Substitutions in a helical minibinder against a Flavobacteriales glycosyltransferase

The target was a TIGR04282 family arsenosugar biosynthesis glycosyltransferase from Flavobacteriales, possibly a single domain of the protein. Its site comprised an acid-rich helix, the loop leading into it, a neighboring strand and loop, and flanking helices bearing lysines. The binder was a 69-residue miniprotein that presented two helices to this surface. All structures and outcomes described here were computational predictions, and none was tested experimentally.

Target sequence: MTLEKTNYKNLLLIFTRNPELGKAKTRLAKTVGNETALEIYKLLLQKTCKVAIKVNADKAVYYSVKIRENDIWDKKHFQKYQQKGNDLGIRMQHAFEEGFNLGYQKIIIIGSDLYDLTPEIIDDAFHQLDKNDVVIGPAKDGGYYLLGMKKLHLQVFKNKSWGTSSVRKDTLQDLTEKKVFLLEELNDVDVYEDIEHHPAFQKFLKK

Starting binder sequence: MSELEAEFLYDLAEFGKHMARFLRRVKEEGVNSEEEKEKVIERIRSYASTALEIVAEYLEAEREERAKQ

Structure prediction before any mutation:
């Protein structure tokens, strides 16, 4: 399909799960308890939402379990969709496919596990897609917090051990013939050590 | 140092690192067209706006804390 004389349109995909007690940040909960882990996850969701609103892009929230009509993702700013597929790779692939089918030129996906993400990092990622095929925001754990592309590269969604330290390496191996831009590395929140010395989380930790 | 001050200083320092990385990249890559120049200027304005928001949020939070005392 050839699109002639279109304005570049940016789409930001946000993958999230519903903030439910005992189901969010379960590795963190082993140290801080289920109630505290849920409150920390809610903080991360609020931060992600605040950041996403400021990005120069249309915005789509993809829920892992169930779309919520009355939550922090105000329909004024966000379109709401259900993740489709039986693993994370298939779910991300479908979200990118839907975005490209709607005519978006640049599509970036982020999760909801970062405090340190800023709108400027995401806007930079969209800018870098002018000069690169793929943009990746590397996570300290060996995965990525951000993935962006201008057209579908199916191989990045296949044959990955999602949630493990091999994800970024295997993704980069799939892209050896493409121009890839790496953003600065950030630390997503998964275990106690990720927040132990972080000032924004001290109110949740009893000393 | 208060928890509010520590959070503010952390947020400002991390934001400053992001801005410094952006500016270094602009210097290293150069600006090769008027379109690129306009995008760089827009990006700089965004950084300035965010920095003001970080400071404003801290000052409002500090004022609210003093009102409780």
């Amino acid at each position: 399909m050839t699109l002639e004389k279109t304005n570049y349109k940016n789409l930001l995909l946000i993958f999230t799960r519903n903030p439910e007690l005992g189901k969010a940040k379960t590795r963190l909960a082993k140290t801080v308890g289920n109630e505290t882990a849920l409150e920390i996850y809610k903080l991360l969701l609020q931060k992600t939402c605040k950041v996403a609103i400021k990005v120069n892009a249309d915005k789509a929230v993809y829920y892992s379990v169930k779309i919520r009509e009355n939550d922090i993702w105000d329909k004024k700013h966000f379109q709401k969709y259900q993740q489709k597929g039986n693993d994370l790779g298939i779910r991300m692939q479908h979200a990118f496919e839907e975005g490209f089918n709607l005519g978006y030129q640049k599509i970036i996906i982020i999760g909801s596990d970062l405090y340190d993400l800023t709108p400027e990092i995401i806007d930079d990622a969209f800018h870098q897609l002018d000069k690169n095929d793929v943009v990746i925001g590397p996570a300290k754990d060996g995965g990525y917090y951000l993935l962006g592309m201008k057209k579908l590269h199916l191989q990045v969604f296949k044959n990955k051990s999602w949630g493990t330290s091999s994800v970024r390496k295997d993704t980069l191996q799939d892209l050896t013939e493409k121009k890839v831009f790496l953003l600065e590395e950030l630390n997503d929140v998964d275990v106690y050590e990720d927040i132990e010395h972080h000032p924004a989380f001290q109110k949740f930790l009893k000393k | 140092m208060s928890e509010l001050e520590a959070e503010f200083l952390y947020d400002l320092a991390e934001f400053g690192k992001h801005m410094a990385r952006f500016l270094r990249r602009v210097k290293e890559e150069g600006v090769n067209s008027e379109e690129e120049k306009e995008k760089v200027i827009e990006r700089i304005r965004s950084y300035a706006s965010t920095a003001l928001e970080i400071v404003a949020e801290y000052l409002e939070a500090e004022r609210e804390e003093r009102a409780k005392q």

In the starting model, binder helix 1 met target Y115 and D116 through E7, Y10 and D11, and reached target E184 through H18 and R21. Helix 2 gathered S46, Y47 and T50 around target E120. This design served as the first baseline.

Trial 1. Y47K put a lysine in place of the helix 2 tyrosine that rested against target E120. The substitution was predicted to be damaging, and the baseline was kept. The variant could not be placed reliably on the target, so there were no contacts to interpret. A lysine beside a glutamate might have formed a salt bridge, but its flexible chain was perhaps a poor replacement for a broad ring.

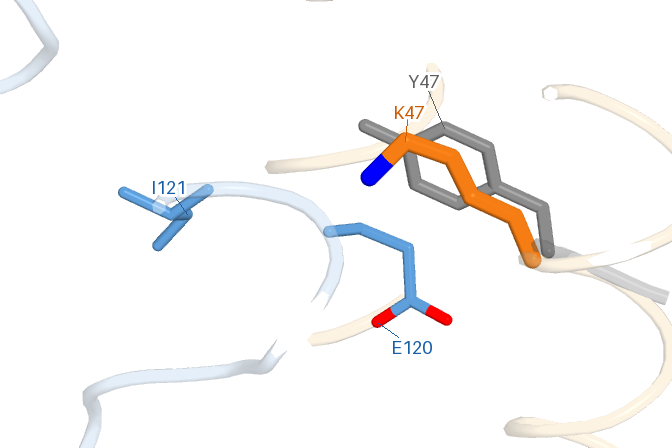
Y47K near target E120 and I121, with the variant laid onto the baseline pose and the old side chain in gray, the new one in orange and target residues in blue. These views use one predicted model apiece and draw its polar contacts as dashes; some don't hold up in repeat predictions, and the text doesn't count them.

Trial 2. H18F and Y47F each removed polar groups while keeping a ring. Binder H18, in helix 1, had lain against target T118 and I121 and hydrogen-bonded to E184, while Y47 contacted target E120. Predicted binding was weaker, and neither substitution was retained. Again no dependable binding mode emerged. Phenylalanine could not have supplied the histidine's hydrogen bond, although the missing tyrosine hydroxyl may also have mattered.

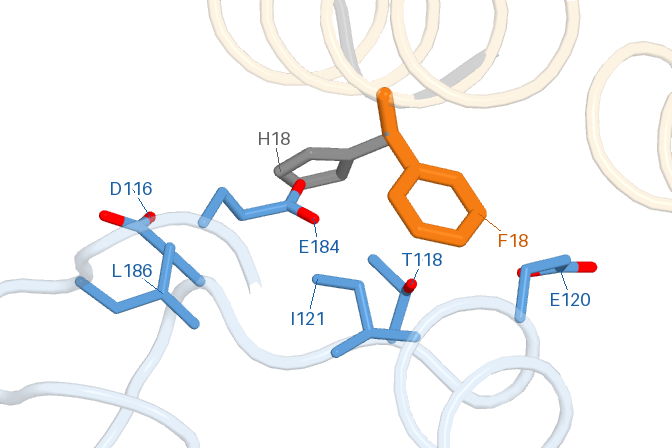
H18F superimposed on the baseline pose, among target D116, T118, E120, I121, E184 and L186.

Trial 3. K39Y replaced a helix 2 lysine that formed a salt bridge with target D130. This was computed to be favorable, and the variant became the baseline. Y39 hydrogen-bonded to target D124 and leaned against H127. Elsewhere, binder H18 gained a hydrogen bond to the backbone of target D116, and binder R43 came into contact with target E120. A ring with a polar tip probably suited this spot because it offered packing and hydrogen bonding together.

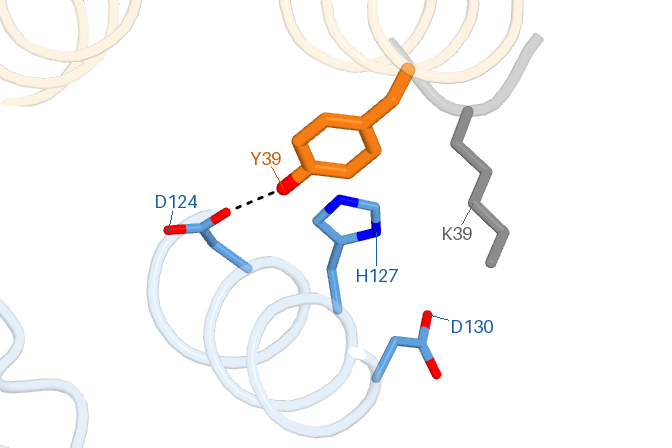
K39Y with target D124, H127 and D130.

Trial 4. Two helix 1 residues changed in H18L and R25P. H18 had hydrogen-bonded to target D116 and E184 while touching T118 and I121, and R25 had paired with target D124 and lain against F181. The combination was computed to be unfavorable and was set aside. L18 kept only the contact with target I121, and P25 made no lasting contact. Lost polar interactions could account for this, as could proline's tendency to disrupt a helix.

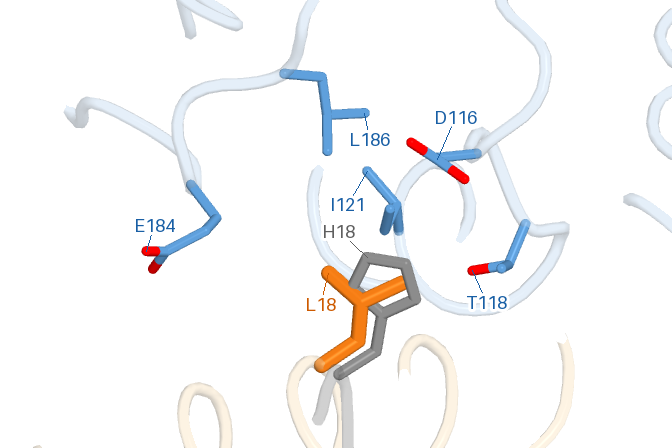
H18L with target D116, T118, I121, E184 and L186.

Trial 5. E3R and E57Q altered two peripheral glutamates. E3, early in helix 1, had touched target K203 and formed a salt bridge with K206, while E57 in helix 2 paired with target K50. Predicted binding was essentially unchanged, so the baseline stood. R3 still lay against target K203, Q57 only grazed target K50, and binder E7 picked up a contact with target P199. The two salt bridges may have been worth little, as is common for ion pairs exposed to water.

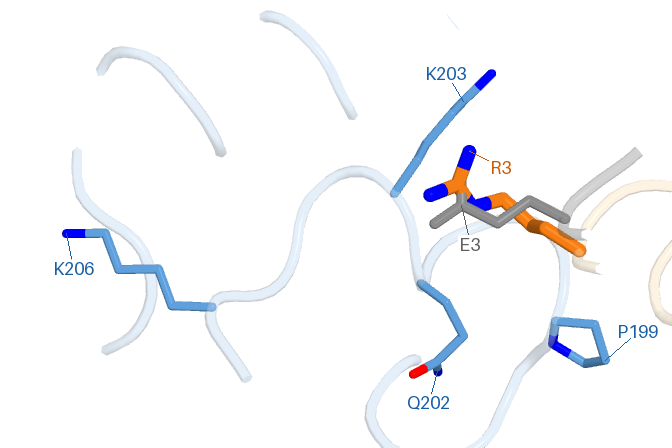
E3R with target P199, Q202, K203 and K206.

Trial 6. R25L replaced the arginine that engaged target D124 and F181, and E36W replaced a helix 2 glutamate with no regular partner on the target. Together they were predicted to be damaging and were dropped. L25 made no persistent contact, and W36 merely brushed target H127. Binder E7 gained a salt bridge to target K203, but binder H18 lost its bond to the target D116 backbone. Removing the arginine's interactions was a plausible cost, though it could not be separated from the effect of the tryptophan.

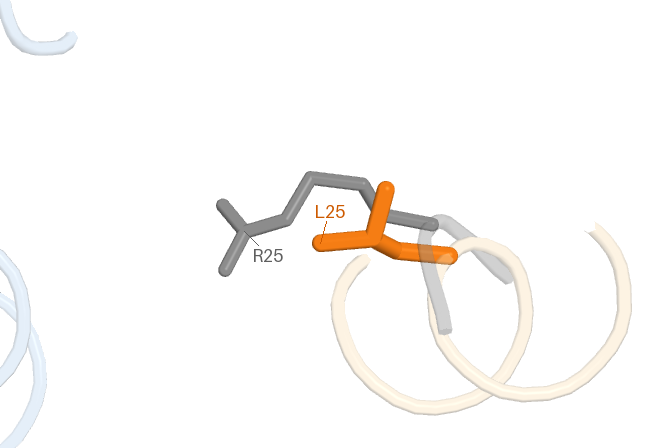
R25L, with the baseline binder laid onto the variant's pose.

Trial 7. Y39R and E53Q both fell in helix 2, where Y39 had engaged target D124 and H127 and E53 had formed a salt bridge with target K54. Predicted binding was much weaker, leaving the baseline in place. No trustworthy pose was obtained, so the cause remained uncertain. Giving up the ring and an ion pair at once may have loosened the helix's hold at two distant points.

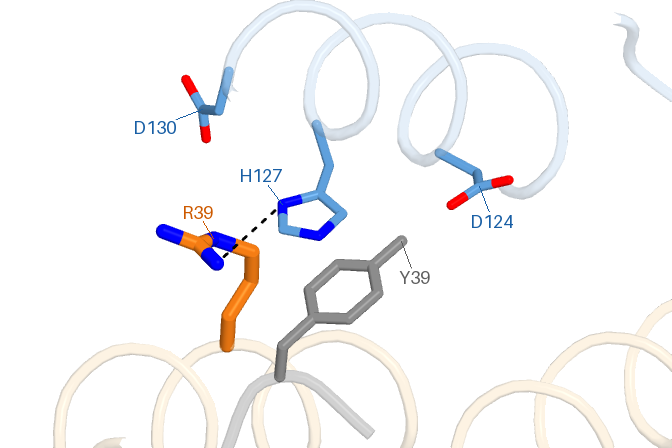
Y39R with target D124, H127 and D130.

Trial 8. E36F changed only binder position 36, whose glutamate had no consistent contact with the target. It was computed to be unfavorable and was not carried forward. F36 did settle against target H127, so the contacts did not explain the result. The glutamate may have served the binder itself, for instance by stabilizing its helix.

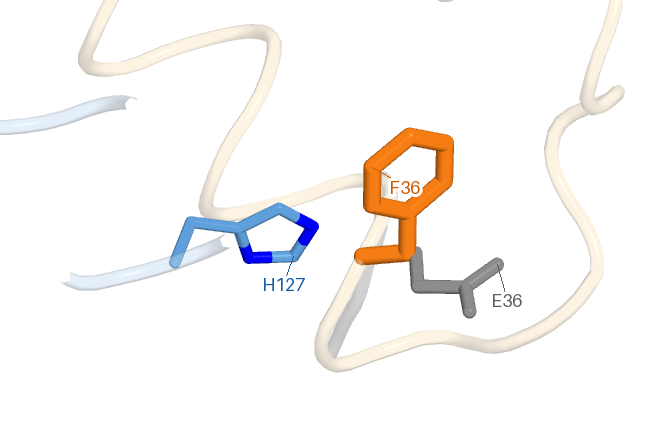
E36F beside target H127, with the baseline binder laid onto the variant's pose.

Trial 9. E36R reversed the charge of that same unengaged glutamate, and Y47M exchanged the ring lying on target E120 for a flexible chain. The pair was predicted to be severely damaging, and the baseline held. Yet R36 hydrogen-bonded to target H127, and M47 still touched target E120, which left the size of the loss unexplained. Both positions had figured in earlier losses, suggesting that the original residues offered something these contacts did not capture.

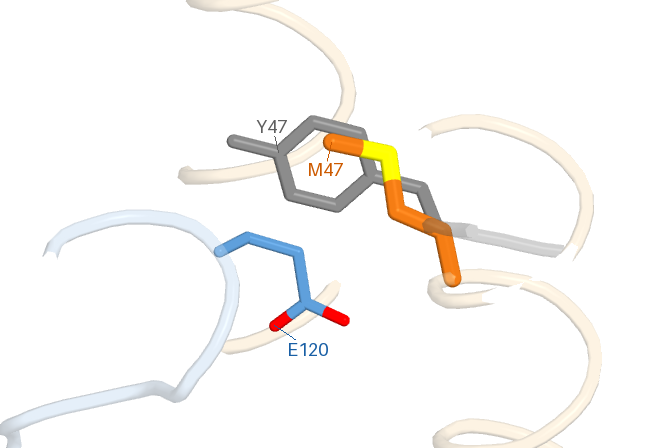
Y47M beside target E120.

Trial 10. R25F and Y47S changed one residue in each helix, the arginine that met target D124 and F181 and the tyrosine over target E120. Predicted binding was far weaker, and both were discarded. F25 preserved the contact with target F181 but could form no salt bridge, and S47 scarcely reached target E120. Binder D11 also lost its packing against target Y115, and H18 its contacts with target T118 and the D116 backbone. These more distant losses suggested that helix 1 had shifted on the site.

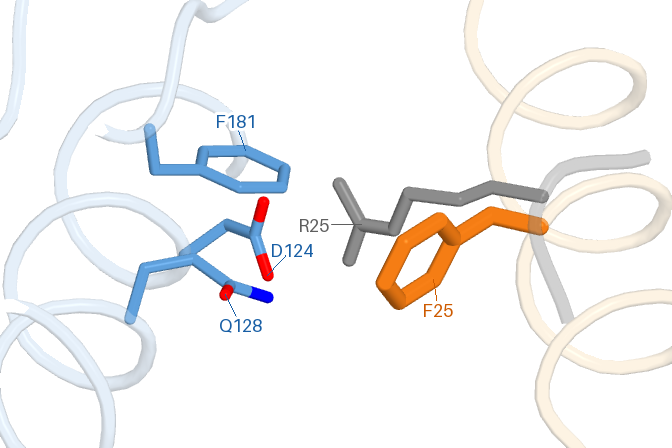
R25F with target D124, Q128 and F181.

Trial 11. F15L trimmed a helix 1 residue that had no stable target contact in the baseline, and E53D shortened the acid paired with target K54. The pair was predicted to be advantageous and entered the baseline. L15 lightly touched target T118 and E120, and D53 kept the salt bridge, although binder R43 no longer lay against target E120. Leucine may have fitted more easily than phenylalanine, or the shorter acid may have lost less freedom on pairing; the trial could not distinguish these.

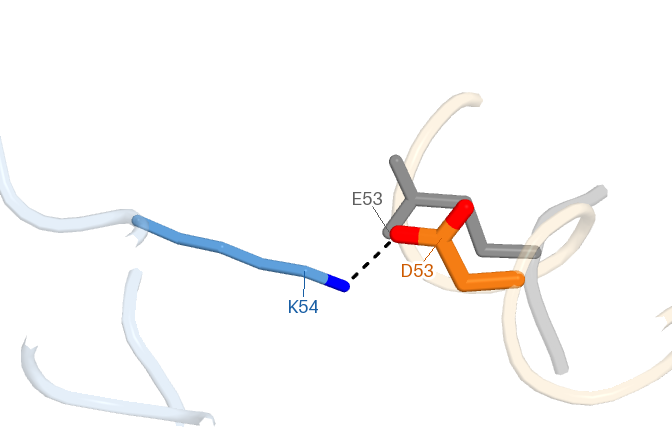
E53D beside target K54.

Trial 12. E3L and E14I made two helix 1 glutamates hydrophobic. E3 had lain against target K203 and K206, forming a salt bridge with the latter, and E14 had sat close to target D116, another acid. This was computed to be highly favorable, and both substitutions were carried forward. L3 rested on target Q202 and K203, I14 packed against target D116, and binder L15 settled onto target T118. A likely explanation was that packing had replaced charge repulsion at position 14, although E14I was not tested alone.

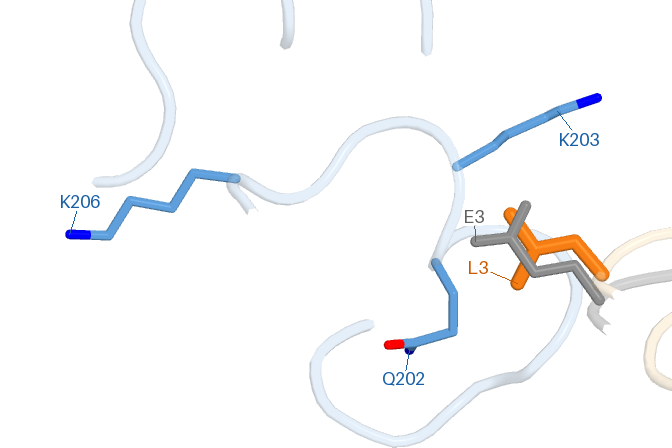
E3L with target Q202, K203 and K206.

Trial 13. A13E in helix 1 and L59E in helix 2 introduced acids where neither original residue had sustained contact with the target. They were predicted to be tolerated, with no clear gain, and the baseline was unchanged. Neither glutamate found a partner on the target, so their charges presumably lay too far from it to matter.

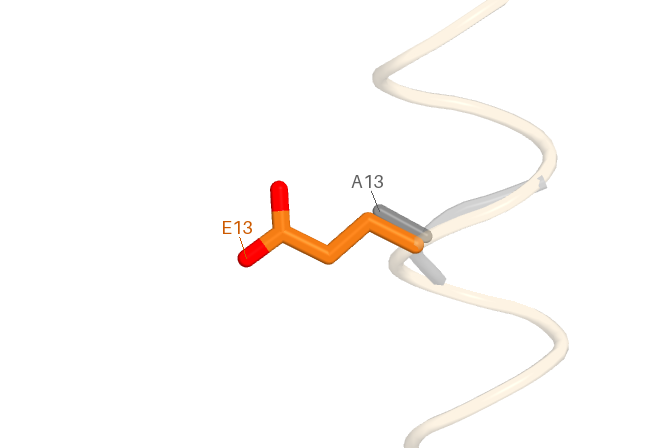
A13E in binder helix 1.

Trial 14. S46D and D53K altered the charge of helix 2. S46 had touched and hydrogen-bonded to target E120, and D53 had paired with target K54. Predicted binding was weaker, so neither was adopted. D46 now lay near target D123 and K53 near target K54, while binder R43 lost a salt bridge to target D123. Each substitution had traded an attraction for a meeting of like charges, and either or both could have caused the loss.

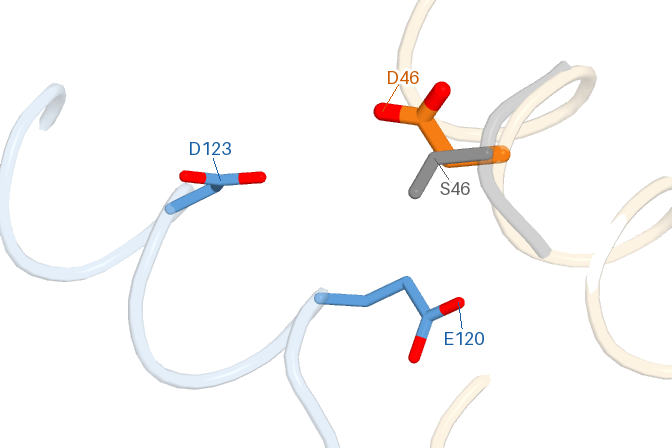
S46D with target E120 and D123.

Trial 15. L3D put an acid in place of the leucine resting on target Q202 and K203. The substitution was computed to be neutral, and the baseline kept its leucine. D3 formed a salt bridge with target K206, apparently an even exchange for the packing. Along with trial 5, this suggested that position 3 was permissive.

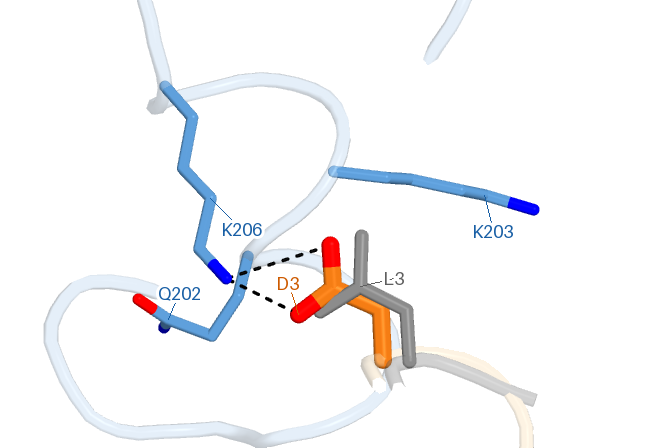
L3D with target Q202, K203 and K206.

The best design overall was that of trial 12, which carried E3L, E14I, F15L, K39Y and E53D. Its predicted binding was far stronger than that of the starting design, and its interface was modelled with confidence.

Final binder sequence: MSLLEAEFLYDLAILGKHMARFLRRVKEEGVNSEEEKEYVIERIRSYASTALDIVAEYLEAEREERAKQ

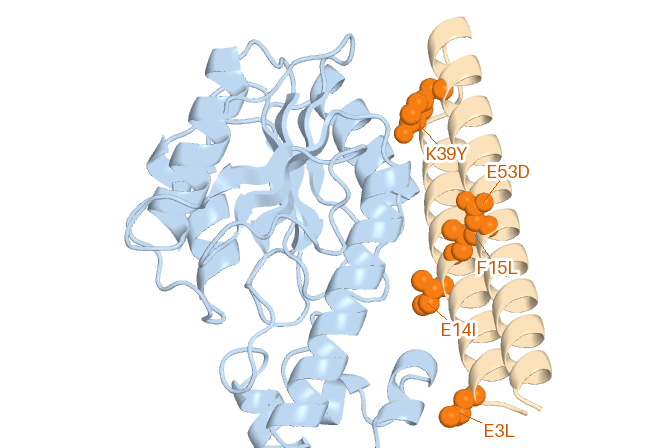
The final complex, with the target in pale blue, the binder in pale orange and the side chains that differ from the start as orange spheres.

Along binder helix 1, the predictions favored aliphatic residues at positions 14 and 15, against target D116 and T118, followed by residues that combined packing with polar bonds. These were histidine at 18, beside target D116, T118 and I121, and arginine at 25, reaching target D124 and F181. Each of these preferences rested on paired substitutions. Binder E7, Y10 and D11 around target Y115, R21 against target E184, and T50 on target E120 kept their modelled hydrogen bonds or salt bridges in the final design but were never varied.

Along helix 2, the predictions favored tyrosine at 39 for target D124 and H127, serine at 46 and tyrosine at 47 around target E120, and an acid at 53 facing target K54. Binder positions 3, 13, 57 and 59 appeared more forgiving. The computed results argued against placing acids beside target D116 or D123, or a positive charge beside target K54. They also argued against replacing binder H18, R25 or Y47, or giving up E36 merely to add a contact with target H127.